Client: My target is a MarR family transcriptional regulator. What is the site like?

Consultant: It spans loops and helices, mixing arginines and lysines with leucine and tryptophans. Every structure and binding outcome here is computed, not measured.

Client: The target sequence is: MTLIKIKRVYEDPEPTDGYRVLVDRLWPRGMKKEHLKYDAWEKGITPSSELRKWFHENPIGNWESFSAMYRKELETSEAVQDFLTKIKSYETITLLYASKEPVRNHARILQQFLETHLGES

My starting 70-residue minibinder is: DYEYYYYEIQFELEEISDEIDDARARGDRDALRDAKRRFGAVLRRALEYFKYTPEFDGFAFLYDYYMRDQ

The two are predicted to dock like this:
């Protein structure tokens, strides 16, 4: 079963990262193009722009609702189903994100969702 | 201030990038052309404002990424 890691884009790449996937909607702040090593940019499995805009109006207050809504988006996303199929061929993938929030970040929600659904077939 | 403007630019770019993706998905060439024009305008302002900053490279990359297939 594929091991799914998460890592901030500002941390050094490691050979054990496997397939490196950027899961932010836009390019990470302050990151040089040649400095970010990634194999894929999966914008389609990130939270919708409408959900992101709403969340940023009150990040602390909106986190629980944001989490629930993002999980619903993932449940019905064709892009997420395609991604689940793709990553089964890798021993390890690493989801790359820019947020400095170690707990309240979308990459952690995505990691948990993928881990739950990878065993389904 | 500098931080506030950065995030305002980011939200504007996110919104327009979704318009680009939506227009592409439904094959609306007029909507796509309009959205790309607005996206480019925001990016040109960002490139000028953040010139000589670490943020410049990201905006330059986004310009190349979304505008290169005009």
């Amino acid at each position: 079963m594929t091991l799914i890691k998460i890592k901030r884009v500002y941390e050094d790449p490691e050979p054990t990262d496997g397939y490196r996937v950027l899961v932010d909607r836009l390019w990470p702040r302050g990151m040089k193009k040649e400095h970010l090593k990634y194999d894929a940019w999966e914008k389609g499995i990130t939270p919708s722009s409408e959900l992101r805009k709403w969340f940023h109006e009150n990040p602390i207050g909106n986190w629980e609702s944001f989490s629930a809504m993002y999980r619903k988006e993932l449940e019905t996303s064709e892009a997420v189903q395609d991604f689940l199929t793709k990553i089964k061929s890798y021993e390890t993938i690493t989801l790359l994100y820019a947020s400095k929030e170690p707990v309240r970040n979308h990459a952690r929600i995505l990691q948990q969702f993928l881990e739950t659904h990878l065993g389904e077939s | 201030d500098y931080e506030y403007y950065y995030y305002e630019i980011q939200f504007e770019l996110e919104e327009i990038s979704d318009e680009i993706d939506d227009a592409r998905a439904r094959g609306d060439r007029d909507a796509l052309r309009d959205a790309k024009r607005r996206f480019g305008a925001v990016l040109r302002r960002a490139l000028e404002y953040f010139k000589y900053t670490p943020e410049f490279d990201g905006f330059a990359f986004l310009y190349d990424y979304y505008m290169r297939d005009q």

How would F50Y+D57H affect complex formation?

Consultant: Mutations are always in the binder, and the partners I name are the target's. F50 has no steady partner, while D57 packs against and salt-bridges K32. Complex formation is predicted to be essentially unaffected, so the start remains our reference, the best design so far. Y50 makes no steady contact, and H57 keeps only the packing, suggesting the bridge is dispensable.

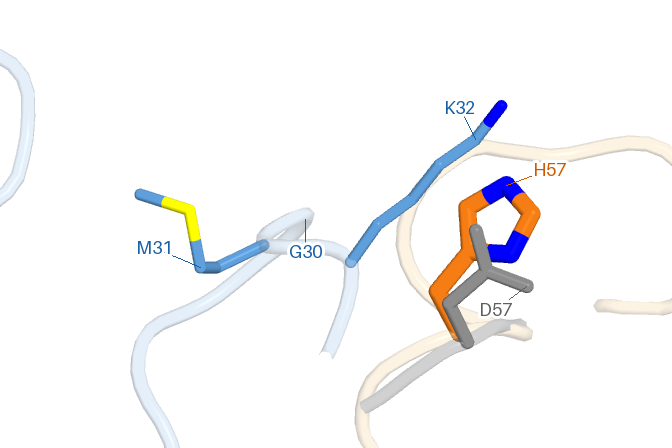
D57H beside target G30, M31 and K32, with the old side chain gray, the new orange and target residues blue. The close-ups each come from a single predicted structure, whose polar contacts are dashed; only those that persist from model to model count as bonds in the text.

Client: Which binds more tightly, E3Y+D57V or the reference?

Consultant: E3 salt-bridges R29, and D57 bridges K32. The reference is predicted to bind more tightly. The variant cannot be placed reliably, so contacts don't explain the loss.

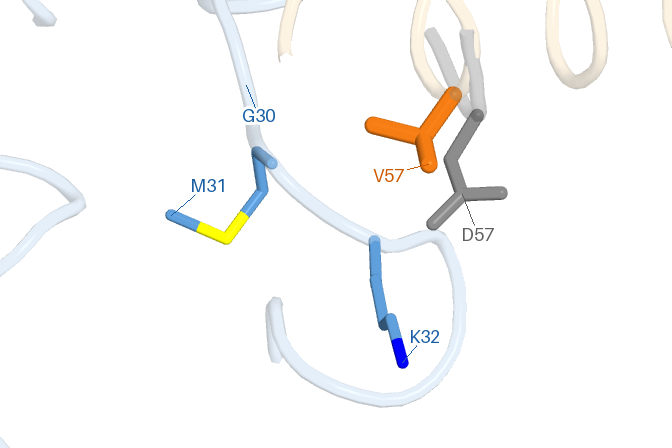
D57V near target G30, M31 and K32.

Client: What would you expect E14V+S17W to do to binding?

Consultant: E14 lies against R25, L26 and R52, salt-bridging the last, and S17 hydrogen-bonds to R25. I expect much weaker binding. No dependable pose emerges. Valine may be too short or tryptophan too bulky, but their effects can't be separated.

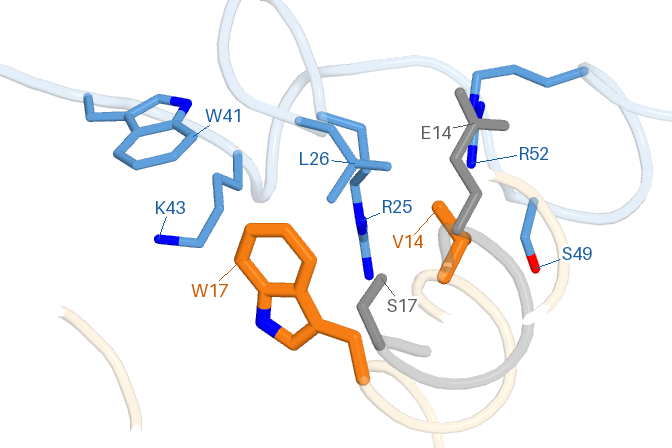
E14V+S17W among target R25, L26, W41 and R52.

Client: Is L62V+Y65F a stronger binder?

Consultant: L62 rests on L26 and W27, while Y65 rests on W41 and hydrogen-bonds to K43. No, it's predicted to be weaker. V62 only grazes W27, and F65 keeps W41 but lacks the hydroxyl for K43. Either loss could matter.

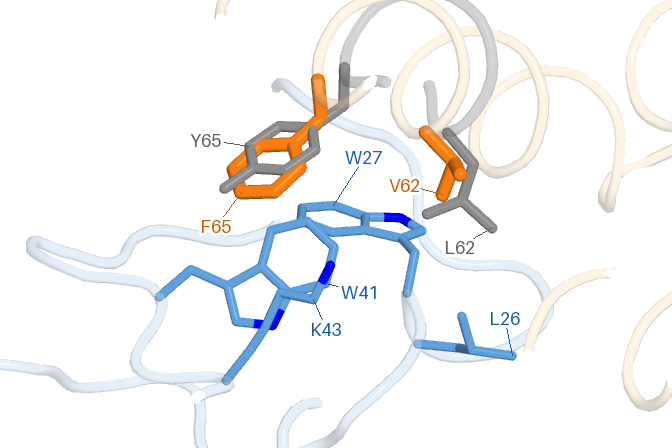
L62V+Y65F with target L26, W27, W41 and K43.

Client: What does Y7E+D57Q mean for complex formation?

Consultant: Y7 brushes R29, and D57 pairs with K32. The prediction is about the same, so the reference stays. E7 brushes H56, and Q57 lies against K32, again suggesting that position 57 needs no charge.

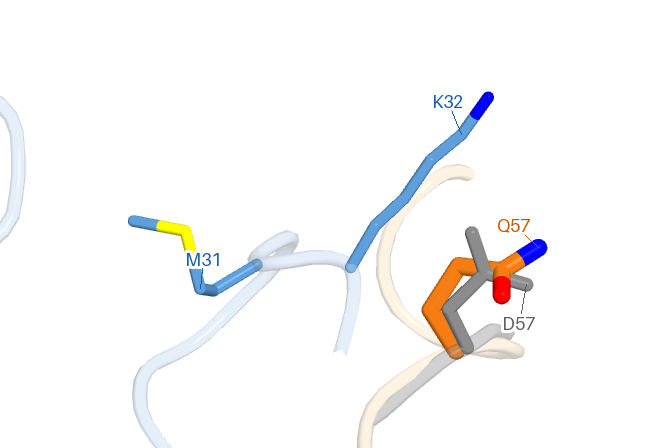
D57Q beside target M31 and K32.

Client: Between G58S and the reference, which binds more tightly?

Consultant: G58, in helix 3, hardly reaches W27 and M31. The variant is predicted to bind more tightly and becomes the reference. S58 nestles against R29 and G30 and hydrogen-bonds to the G30 backbone, probably anchoring that loop. Elsewhere, binder D21 gains a salt bridge and Y66 a hydrogen bond, both to K43, while D57 loses its bridge to K32.

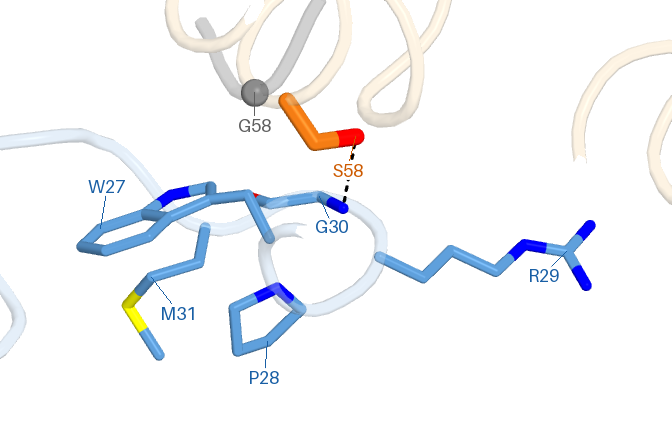
G58S along the target loop from W27 to M31.

Client: What, if anything, would F61D do to binding strength?

Consultant: F61, also in helix 3, sits against W27, K33 and W41. The mutation is expected to weaken binding greatly. D61 hydrogen-bonds to the G30 backbone instead, and the binder shifts. Its Y65 and Y66 find new packing, but E3 and Y6 lose R29, and S17 loses its bond to R25. A small, charged side chain probably cannot cover the tryptophans.

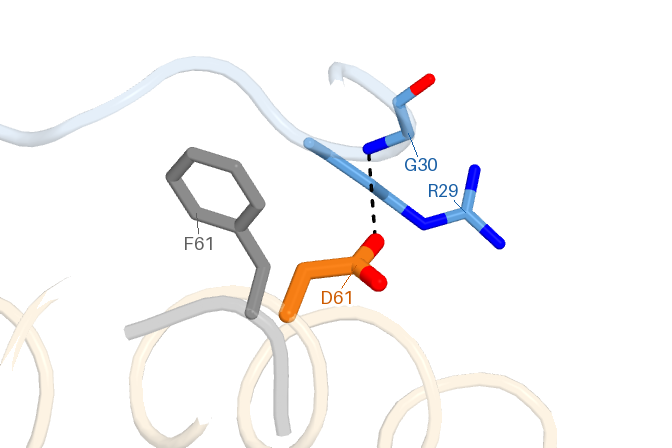
F61D near target R29 and G30, with the old binder laid onto the new pose.

Client: Does F61I make a stronger binder?

Consultant: It replaces the same ring against W27, K33 and W41. No, the modelled binding is weaker. I61 keeps W27 and K33 but misses W41, so being hydrophobic seems insufficient without the ring's reach. Binder S58 also trades R29 packing for a hydrogen bond to the P28 backbone.

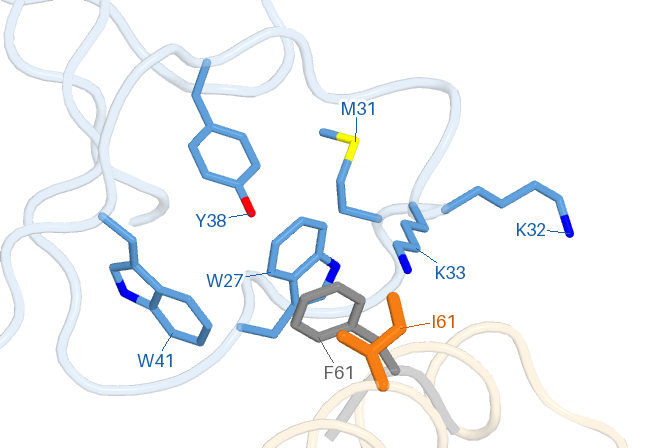
F61I facing target W27, K33 and W41.

Client: What do you predict for complex formation with Y7T+E55Q?

Consultant: In this reference Y7 leans on H56, and E55 packs against and salt-bridges R29. Complex formation is predicted to be strongly disfavoured, with no trustworthy pose. Removing the charge beside R29 is a plausible cause, though Y7T may contribute.

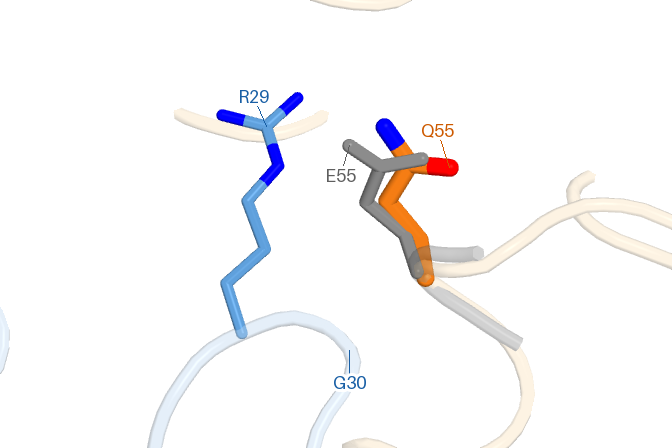
E55Q beside target R29 and G30.

Client: Compare F61Y with the reference. Which holds the target more tightly?

Consultant: Again, F61 touches W27, K33 and W41. The prediction favours the reference. Y61 keeps W27 and K33 and hydrogen-bonds to Y38, but loses W41. Accommodating the hydroxyl may cost more in packing than the bond repays.

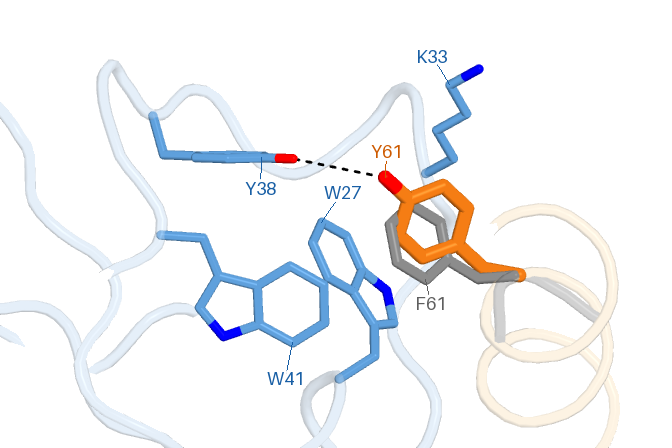
F61Y among target W27, K33, Y38 and W41.

Client: How would you expect E15Q+L62F to change binding?

Consultant: E15 now only skims S49 and K53, while L62 contacts L26 and W27. I expect it to weaken greatly. The pose is too uncertain to read. Phenylalanine might crowd a space that fits leucine, but E15Q can't be excluded.

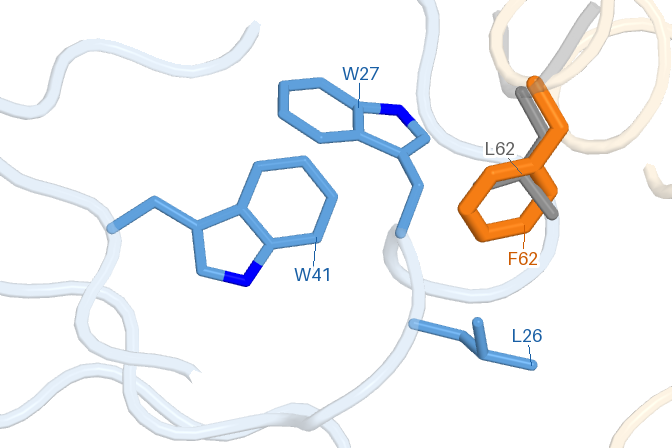
L62F near target L26, W27 and W41.

Client: Is Y7F+E14D stronger?

Consultant: Y7 touches H56, and E14 spans R25, L26 and R52. No, it's computed to be weaker. F7 keeps H56, while D14 salt-bridges R25 and R52 and touches S49, but leaves L26. Binder D57 regains its K32 bridge, and D21 loses its K43 bridge. Reaching L26 may matter more than pairing charges, although neither mutation is isolated.

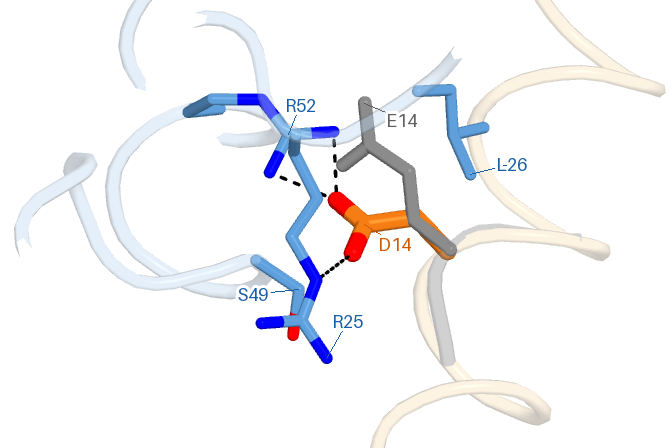
E14D among target R25, L26, S49 and R52.

Client: How does complex formation fare with Q10E+E14M?

Consultant: Both are in helix 1, where Q10 grazes L26 and E14 has that packing and its R52 bridge. Complex formation is predicted to be favoured, and both mutations join the reference. E10 still only grazes L26, while M14 lies against L26 and R52 without a bridge. Long, nonpolar methionine probably suits leucine and the arginine's stalk, though E10's charge could also help at this basic site.

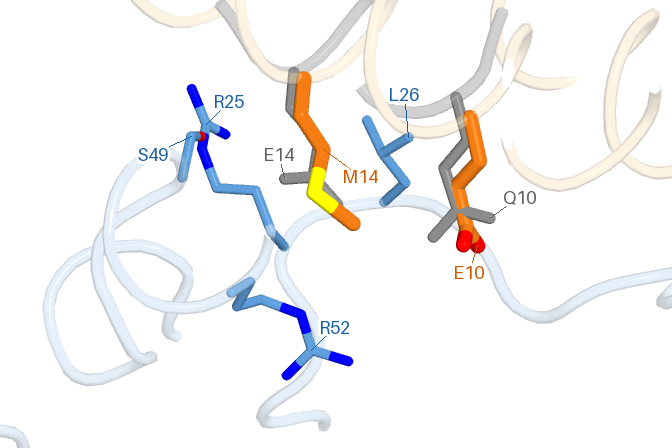
Q10E+E14M with target R25, L26, S49 and R52.

Client: Which is tighter, E55K+F61Y or the reference?

Consultant: E55 bridges R29, and F61 covers W27, K33 and W41. The reference is predicted to be far tighter. The variant has no reliable placement. Lysine may repel R29, compounding the cost seen with F61Y alone.

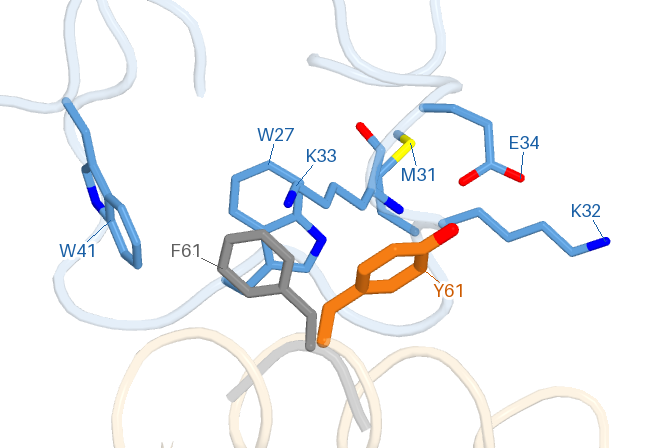
F61Y near target W27, K33 and W41, with the variant laid onto the earlier design's pose.

Client: What should I expect from Y7E+D18E?

Consultant: Y7 rests on H56, while D18 salt-bridges R25 and hydrogen-bonds to S49. Binding is expected to strengthen, making this the reference. E7 both touches and hydrogen-bonds to H56. E18 lies along R25 and S49, hydrogen-bonding to that serine's side chain and backbone. Binder L13 gains L26, while Y66 and the S17 backbone lose hydrogen bonds to R25. Glutamate's extra reach at 18 may help, but either mutation could be responsible.

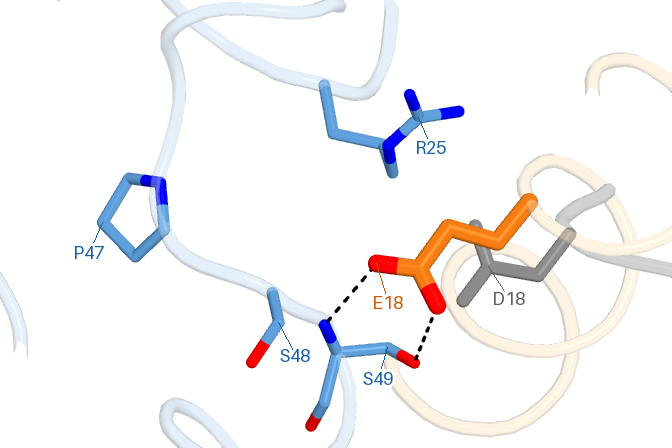
D18E beside target R25, P47, S48 and S49.

Client: Is I9V+D69E a stronger binder?

Consultant: Neither I9, in helix 1, nor D69, in a loop, steadily touches the target. No, it's predicted to bind about as well, so the reference stands. V9 and E69 make no steady contact either, which probably explains it.

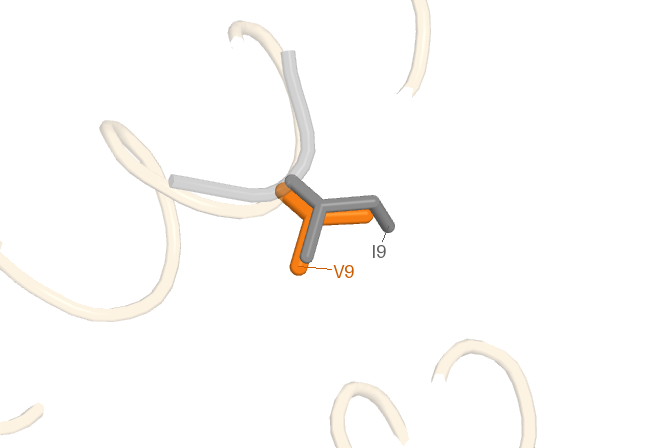
I9V, with no target residue close enough to draw.

Client: Which design is best overall?

Consultant: The one carrying Y7E+Q10E+E14M+D18E+G58S. It is predicted to bind far better than the start, with a confidently modelled interface: DYEYYYEEIEFELMEISEEIDDARARGDRDALRDAKRRFGAVLRRALEYFKYTPEFDSFAFLYDYYMRDQ

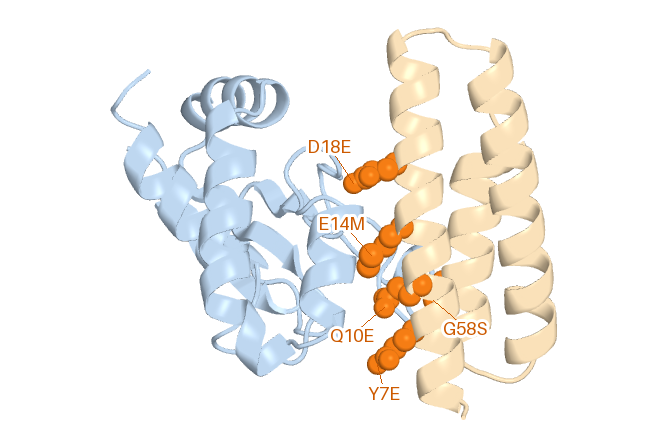
The final complex, with the target pale blue, the binder pale orange and changed side chains as orange spheres.

Client: So what does this target want from a binder?

Consultant: The predictions favour a hydrophobic centre edged with acids and hydrogen bonds. On binder helix 3, that means phenylalanine at 61 against W27, K33 and W41, and serine at 58 for the G30 backbone. Single mutations support those choices. Paired mutations suggest leucine at 62 for L26 and W27, and tyrosine at 65 for W41 and K43.

On helix 1, they favour a long side chain such as methionine at 14 to reach L26, and glutamates at 7 and 18 for H56 and S49. The best design also keeps E3 and E55 opposite R29, and S17 and D21 opposite R25. Positions 9, 50 and 69 seem tolerant, and 57 accepts histidine or glutamine.

The predictions argue against aspartate, isoleucine or tyrosine at 61 and, less certainly, against shortening 14, resizing 62 or removing the acids that face R29.